Interviewer: The target is the ADP-ribosyltransferase toxin domain of a bacterial Tse2 protein: MRARISHELALLRRHFGDVEHAEANGEDWFRIPRYVLPDGWRMGDKAVSELPVCFLVKGNYPGDAPYGFLTPAGLNFKGAAPNNTGAPPSTPPFSGEWLHFSWSVENWSATADVGKGSNLLAWVRSFIVRLQEGA

The starting binder is a nanobody, numbered sequentially rather than by an antibody scheme: EVQLVESGGRLVRTGGSLRLSCAASGDTDSVFSYGWFRQAPGKEREVVAEIVALSGNTWHADFVKGRFTISRDNAKNTVYLQMNSLKPEDTAVYYCAANGIRSAIDEYDHWGQGTQVTVSS

This is the structural model for those sequences.
């Protein structure tokens, strides 16, 4: 595990609890077990207040921001399939079926000092912005 | 924008207790986390505790663990710092701060004016 990834895993755990990490093909996968959702989201017909989220960090990180995040398949907003979603472009090393959200951030500016630039906490925090949009 | 107003700082004796309040107003739905920071004269500002607004997850710096507790009353949009077993070295201006969900960097971008805590022997 790269020193930067180890540092940022600890940072994520500080804010989200039991964050899981797995290496695959020189890349890093993260799974946040309980990501709290805004109102309106459902799995099938049942309202959900939290669910797991995962994402891939490629080898060019932190030079480039991560792209996209995954939720359990079947996540819908008030019965509507969410926009800009589809099959995962890569299979995560975590069990279950996943739905990919096409999501990116603007103004990515990482520095050698993790705490003074863009980092995975800022990345994961940004998912709230997408989820507040609804479908 | 989010506005943050601290209150409750005062003079207390060593071993005493104090509760600071931070009233948040404005666009509080845009806040990811709140934090308490402190700055003593001639020292750098340092993080004391943090709370994630939506989940309620908390974190405390090692130098205050077991003595200070951050909490939030969601209905009142108020963040608290309960300070017990106060020591002279806890003397500082205490700041409430917020980190927004839309920031591309991990920095607290909204700050209160501060409230003075003085711990006497």
């Amino acid at each position: 595990m790269r020193a930067r990834i180890s540092h940022e895993l600890a940072l994520l755990r500080r804010h989200f609890g039991d964050v899981e990490h797995a290496e695959a093909n020189g890349e890093d996968w993260f799974r946040i077990p309980r990501y709290v959702l805004p109102d309106g989201w459902r799995m099938g017909d049942k309202a959900v207040s939290e669910l797991p989220v995962c994402f891939l960090v490629k080898g060019n990180y932190p030079g480039d921001a991560p792209y996209g995040f995954l939720t359990p398949a079947g996540l819908n907003f008030k019965g509507a399939a969410p926009n800009n979603t589809g099959a995962p472009p890569s299979t995560p090393p975590f069990s279950g079926e996943w739905l990919h959200f096409s999501w990116s951030v603007e103004n990515w500016s990482a520095t050698a000092d993790v705490g003074k630039g863009s980092n995975l906490l800022a990345w994961v925090r940004s998912f709230i912005v997408r989820l507040q949009e609804g479908a | 924008e989010v506005q943050l107003v601290e209150s409750g700082g005062r003079l207390v004796r060593t071993g005493g207790s104090l509760r600071l309040s931070c009233a948040a107003s404005g666009d509080t739905d845009s806040v990811f986390s709140y934090g308490w920071f402190r700055q003593a004269p001639g020292k750098e500002r340092e993080v004391v505790a943090e709370i994630v607004a939506l989940s309620g997850n908390t974190w405390h710096a090692d130098f205050v663990k077991g003595r200070f507790t951050i909490s939030r009353d969601n209905a009142k949009n108020t963040v608290y710092l309960q300070m017990n077993s106060l020591k002279p070295e806890d003397t500082a201006v205490y700041y409430c701060a917020a980190n927004g969900i839309r920031s591309a960097i991990d920095e607290y971008d909204h700050w209160g004016q501060g409230t003075q805590v003085t711990v006497s022997s």

Where do they meet?

Designer: On a mostly helical surface. The binder's CDR2 covers target R14, H15 and V36, while F32 in CDR1 rests against target F16, L121 and R125. CDR3 runs along the target from G117 to V129, making several backbone hydrogen bonds to R125. All structures and changes in binding here are computed, not measured.

Interviewer: Start with N99L in CDR3, where the asparagine only grazes target R125.

Designer: Predicted affinity rises sharply, and this mutant becomes the baseline for further mutations. L99 packs against target R125, binder I101 gains a backbone hydrogen bond to it, and binder F32 reaches target H15 and I128, though some other CDR3 contacts go. Leucine probably supports the arginine's hydrocarbon stem, leaving its charged tip free for hydrogen bonding.

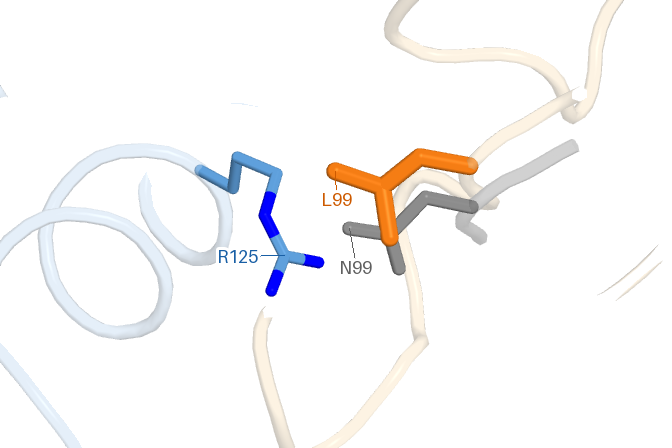
N99L beside target R125, with the old side chain gray, the new one orange and the target blue. Here and below, any dashes link polar atoms that lie close in one sampled model; the text counts only contacts that most of the models share.

Interviewer: What about L54I+W59Y+E107H? In CDR2, L54 touches target V36 and W59 lies against target R14. In CDR3, E107 skims target G115 and K116.

Designer: The mutant underperforms in silico. I54 and Y59 keep those partners, but H107 has no stable contact, and binder D106 loses its hydrogen bond to target N119. A smaller ring over target R14 or the loss of negative charge near K116 could contribute.

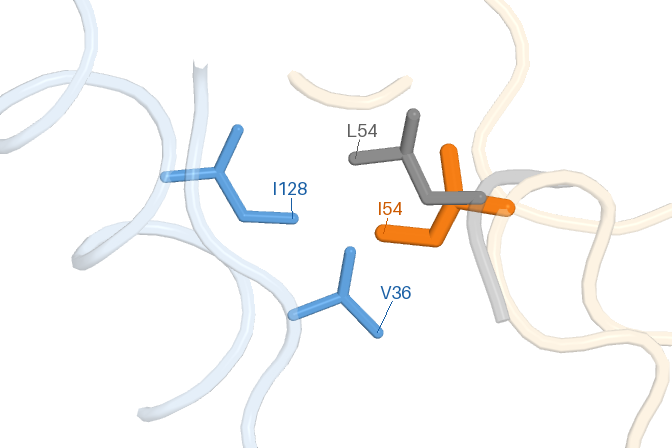
L54I with target V36 and I128.

Interviewer: And N57R+G100T+R102P? N57 in CDR2 hydrogen-bonds to the backbone of target H15. In CDR3, the G100 backbone bonds to target R125, and R102 leans on target V129.

Designer: Predicted affinity falls. The binder shifts, with R57 on target F16, P102 on target R125 and V129, and T100 lacking a lasting partner. Binder E50 gains a salt bridge to target R125, but binder F32 loses much of its packing. Threonine and proline both restrict the backbone and may reshape CDR3.

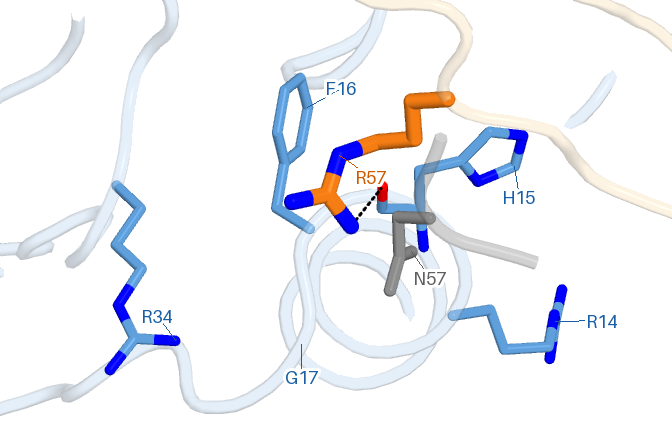
N57R with target R14, H15, F16, G17 and R34.

Interviewer: Take I101T+R102K+D106I, all in CDR3. I101 touches target I128 and bonds through its backbone to R125. R102 contacts target V129, and D106 bonds to target N119 and touches L121.

Designer: The modelled interface deteriorates badly. T101 keeps target I128 but loses the backbone bond, and K102 hardly reaches target V129. I106 packs among target L11, G115, N119 and L121 without the hydrogen bond. Extra nonpolar contact apparently cannot cover these combined losses.

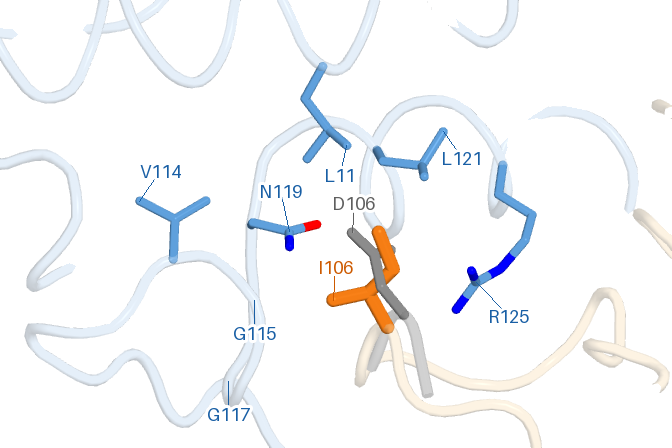
D106I with target residues including L11, G115, N119, L121 and R125.

Interviewer: What does E107D do, given the glutamate's light contact with target G115 and K116?

Designer: It is predicted to be tolerated, with essentially no change, and the baseline keeps E107. The shorter aspartate retains the charge but has no persistent contact, suggesting that this light touch contributes little.

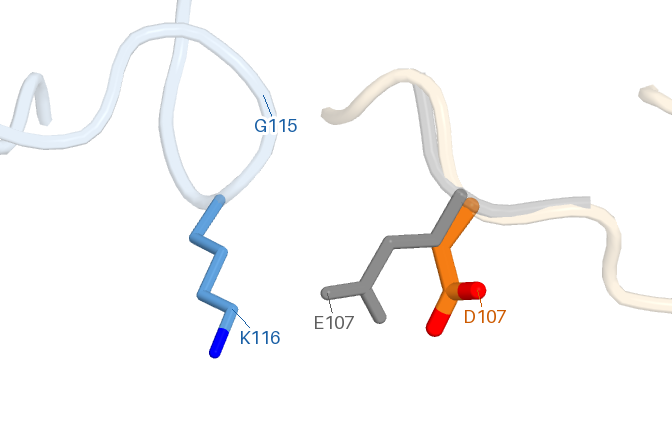
E107D near target G115 and K116.

Interviewer: How about F32E? The ring now sits among target H15, F16, L121, R125 and I128.

Designer: This mutant is expected to be a far weaker binder. No reliable bound arrangement emerges, so there are no new contacts to describe. A carboxylate is probably costly to bury in this largely nonpolar pocket, and it cannot fill the space as a ring does.

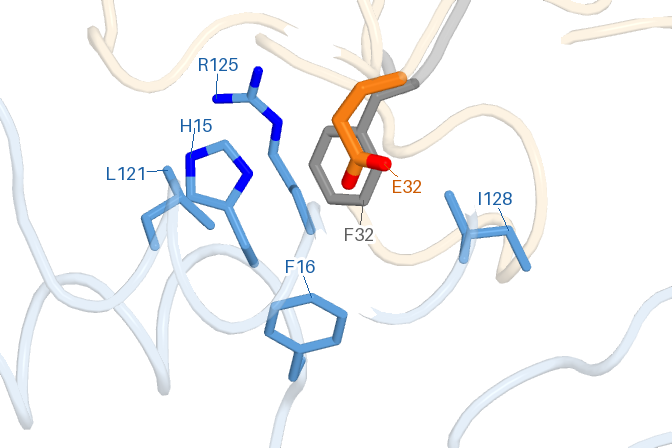
F32E with target H15, F16, L121, R125 and I128.

Interviewer: And S103Q? This CDR3 serine bonds to target R125 through its backbone.

Designer: Predicted affinity falls. Q103 keeps that bond, but binder I101 loses its own, and binder F32 loses target L121 and I128. The longer side chain may disturb the loop's seating, so size can matter even where the backbone makes the contact.

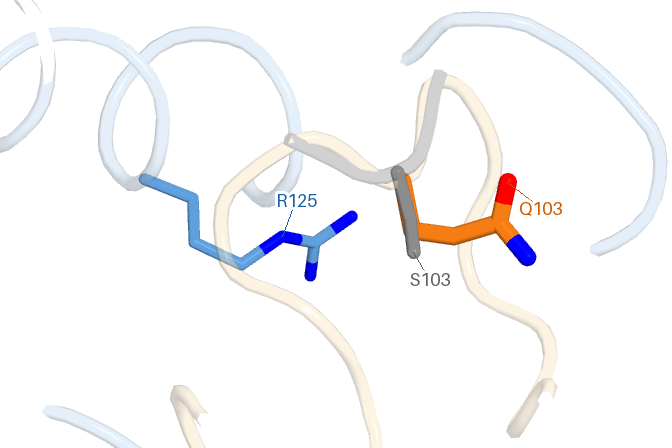
S103Q beside target R125.

Interviewer: Consider V52Y+W59I+R102I. V52 in CDR2 rests on target H15, W59 on target R14 and R102 on target V129.

Designer: The combination is predicted to be severely damaging, and the binder cannot be placed with confidence. Tyrosine might crowd target H15, while isoleucine lacks tryptophan's broad face for R14, but the individual effects cannot be separated.

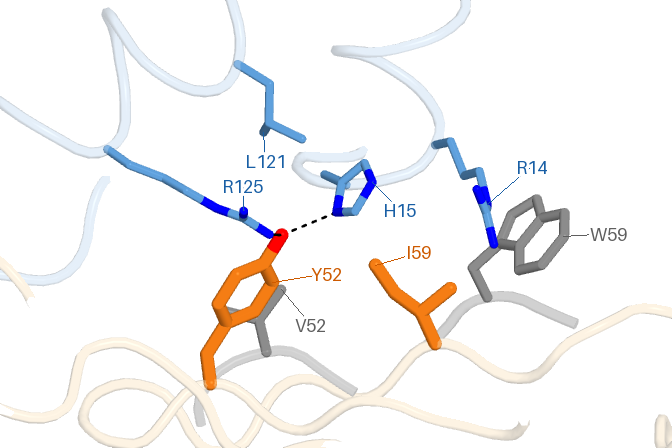
V52Y and W59I with target R14, H15, L121 and R125.

Interviewer: What happens with L54A, where leucine contacts target V36?

Designer: It outperforms the baseline in silico and is carried forward with N99L. Alanine still touches target V36, so the contacts do not explain the gain. A methyl group may simply fit more easily.

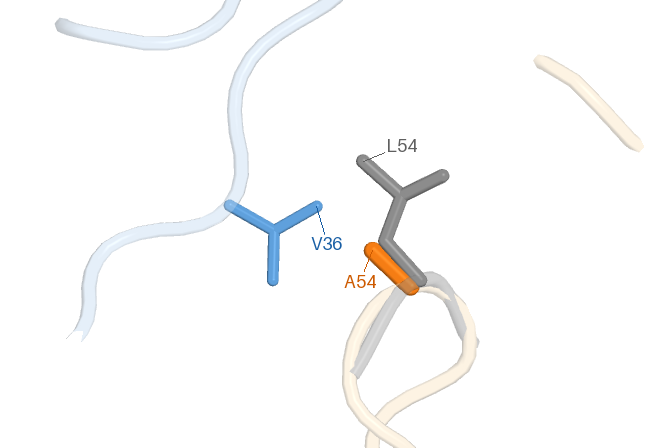
L54A beside target V36.

Interviewer: Then D29N+N57R+I105S? D29 in CDR1 brushes target Q132, and N57 bonds to the backbone of target R14 and H15. I105 in CDR3 touches target K116 and G117, with a backbone bond to R125.

Designer: The modelled interface improves, and all three mutations join the baseline. N29 makes a backbone hydrogen bond to target Q132. R57 bonds to the backbone of target R13 and R14 and lies along H15, F16 and G17. S105 preserves isoleucine's contacts. Binder D106 gains a backbone bond to target G115, while binder I101 loses its bond to target R125 and picks up V129. Arginine plausibly suits exposed carbonyls at the helix end, though no single mutation can take the credit.

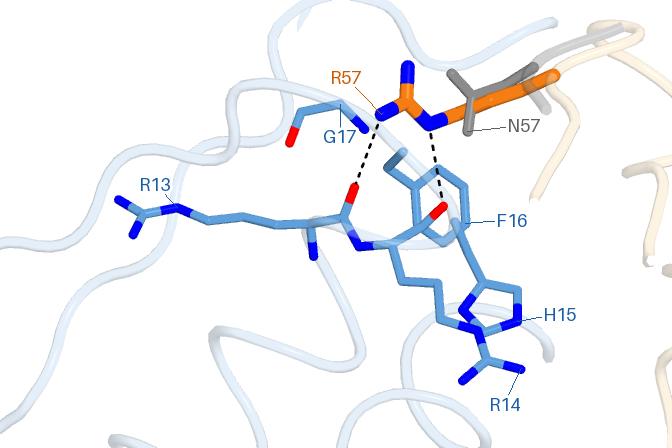
N57R with target R13, R14, H15, F16 and G17.

Interviewer: What of F32M? Phenylalanine still contacts target H15, F16, L121, R125 and I128.

Designer: Predicted affinity falls steeply, leaving no trustworthy model of the complex. Taken with F32E, this suggests that being nonpolar is not enough, and that the pocket needs the ring's flat, rigid shape.

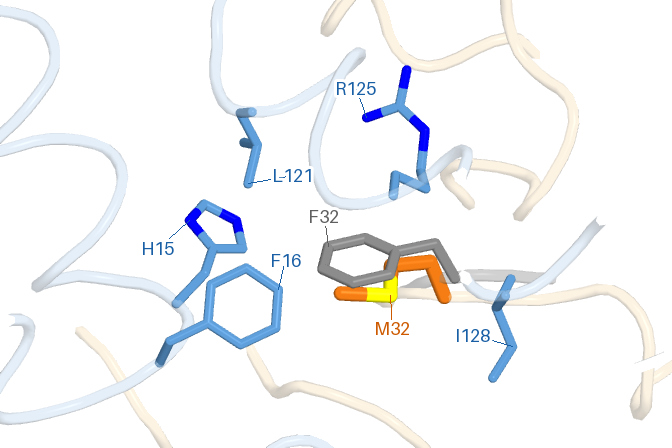
F32M with target H15, F16, L121, R125 and I128.

Interviewer: And N29S+S105E+D106N? N29 bonds to target Q132, and S105 contacts target K116, G117 and R125. D106 bonds to target G115 and N119, touches L121 and forms a salt bridge with R125.

Designer: That mutant is expected to be a weaker binder. S29 loses target Q132, and E105 loses target K116. N106 hydrogen-bonds to target N119 and R125 but gives up the salt bridge and the G115 bond. Losing the charge pair may be part of the cost.

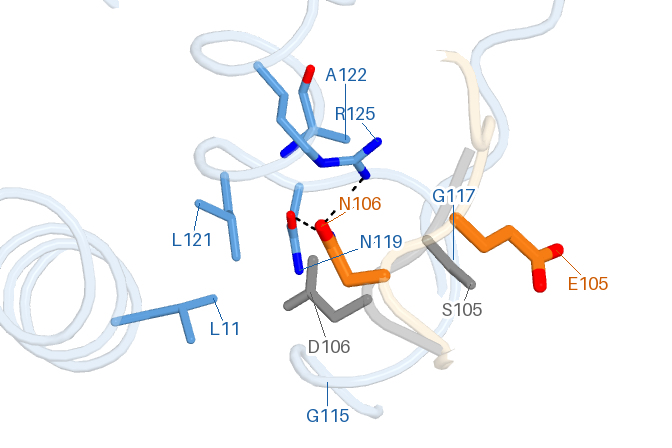
D106N and S105E with target residues including G115, G117, N119, L121 and R125.

Interviewer: How does A54L+R102F+S105A fare? A54 touches target V36, R102 meets target V129, and S105 has the contacts just described.

Designer: It underperforms by a wide margin in silico. All three positions keep their partners, yet binder N29 loses its bond to target Q132, and binder R57 its bonds to target R13 and R14. The mutations may together alter how the loops settle.

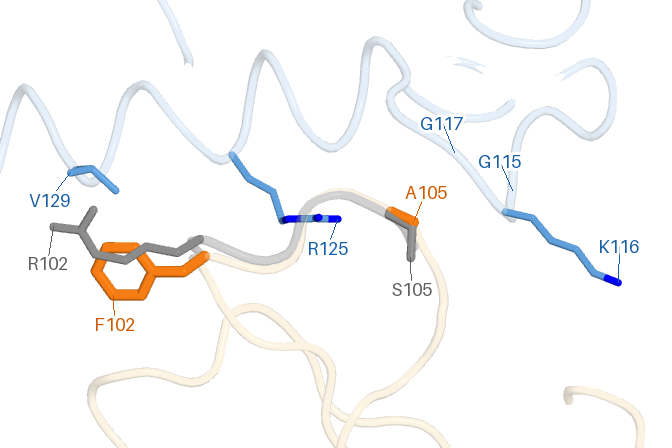
S105A and R102F with target G115, K116, G117, R125 and V129.

Interviewer: What about R102P alone, replacing the arginine against target V129?

Designer: It is predicted to be highly damaging. Proline scarcely meets target V129, and binder I101 loses that contact too. Binder N29 and F32 lose target Q132 and I128, respectively. Proline probably both lacks arginine's reach and constrains the loop.

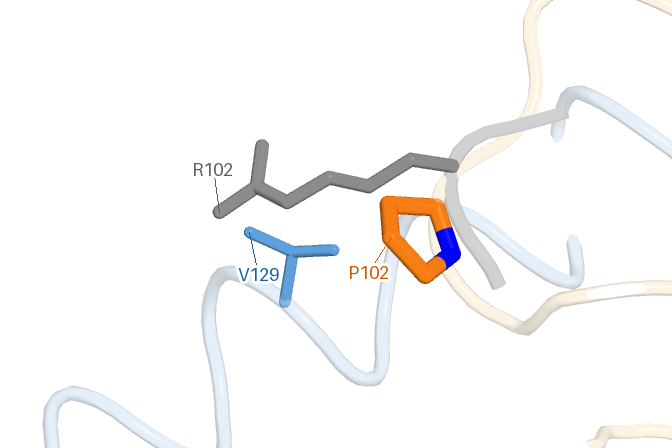
R102P beside target V129.

Interviewer: Take V52I+L99R+R102G. The existing residues pack against target H15, R125 and V129, respectively.

Designer: The modelled interface deteriorates greatly. I52 keeps target H15, but G102 makes only glancing contact with target V129. R99 hydrogen-bonds to target H15 and packs against R125, bringing two positive charges together, while binder F32 loses target H15. Repulsion and a looser CDR3 are both plausible causes.

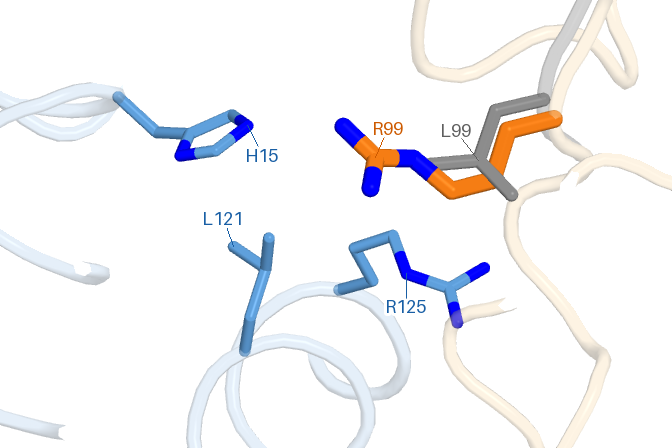
L99R with target H15, L121 and R125.

Interviewer: And A54L+R57N+A104S? A54 touches target V36, R57 spans target R13 to G17, and A104 in CDR3 skims target G117, S118 and A122.

Designer: Predicted affinity falls. L54 retains target V36, N57 bonds only to the backbone of target H15, and S104 remains peripheral. Binder G100 loses its bond to target R125. This fits the earlier preference for A54, and asparagine's shorter reach may add to the loss.

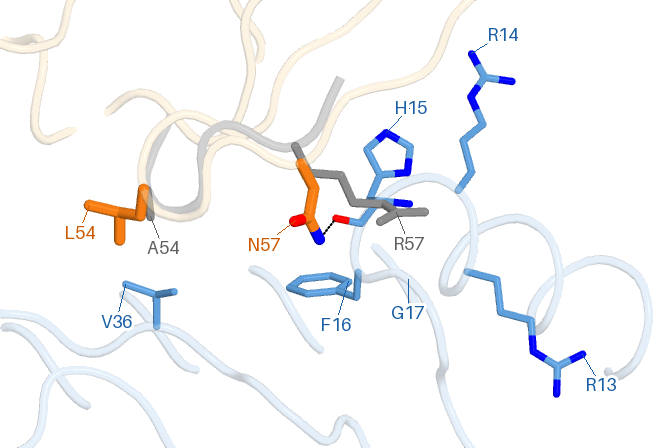
R57N and A54L with target R13 to G17 and V36.

Interviewer: What does V52A do, where valine lies against target H15?

Designer: The mutant underperforms in silico. A52 has no stable contact, binder R57 also loses target H15, and binder F32 loses target I128. Valine seems to fill a space that helps seat its neighbors.

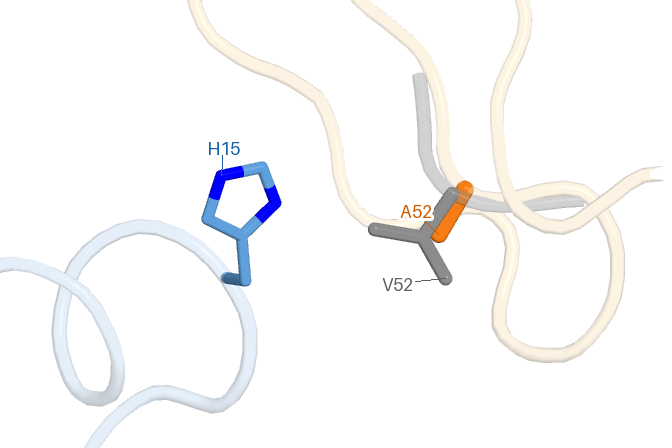
V52A beside target H15.

Interviewer: Which design ranks highest overall?

Designer: D29N+L54A+N57R+N99L+I105S, which has a confidently modelled interface and far higher predicted affinity than the start: EVQLVESGGRLVRTGGSLRLSCAASGDTNSVFSYGWFRQAPGKEREVVAEIVAASGRTWHADFVKGRFTISRDNAKNTVYLQMNSLKPEDTAVYYCAALGIRSASDEYDHWGQGTQVTVSS

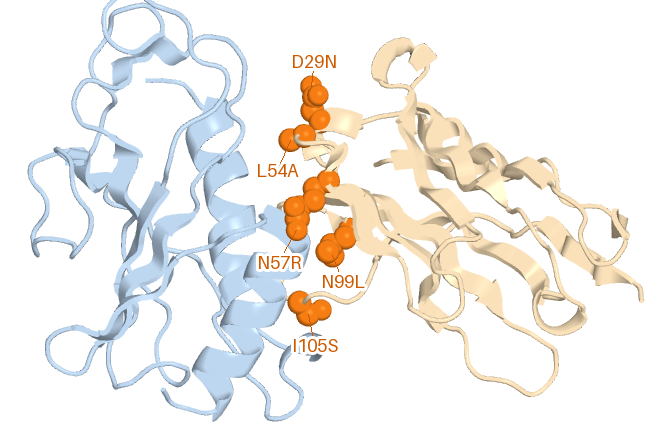
The whole complex, with the target pale blue, the binder pale orange and side chains that differ from the start as orange spheres.

Interviewer: So what does this target want from a binder?

Designer: The predictions favor surrounding target R125 with nonpolar packing from binder F32 and L99, backbone hydrogen bonds from G100, S103 and S105, and negative charge from D106. Single mutations support phenylalanine at 32 and leucine at 99 most strongly. Binder I101 and R102 cover target I128 and V129, and every mutant replacing R102 underperforms, although only proline appears alone.

In CDR2, they favor valine at 52 and a small alanine at 54. R57, like N29 in CDR1, adds hydrogen bonds, but both are supported only in combinations. Binder E50 and W59 supply an acid and an aromatic face for target R14, though neither contribution is isolated.

They argue against removing the ring at 32, shrinking 52, or placing proline at 102 or glutamine at 103. More tentatively, they disfavor a positive charge at 99 and losing the negative charge at 106, both beside target R125.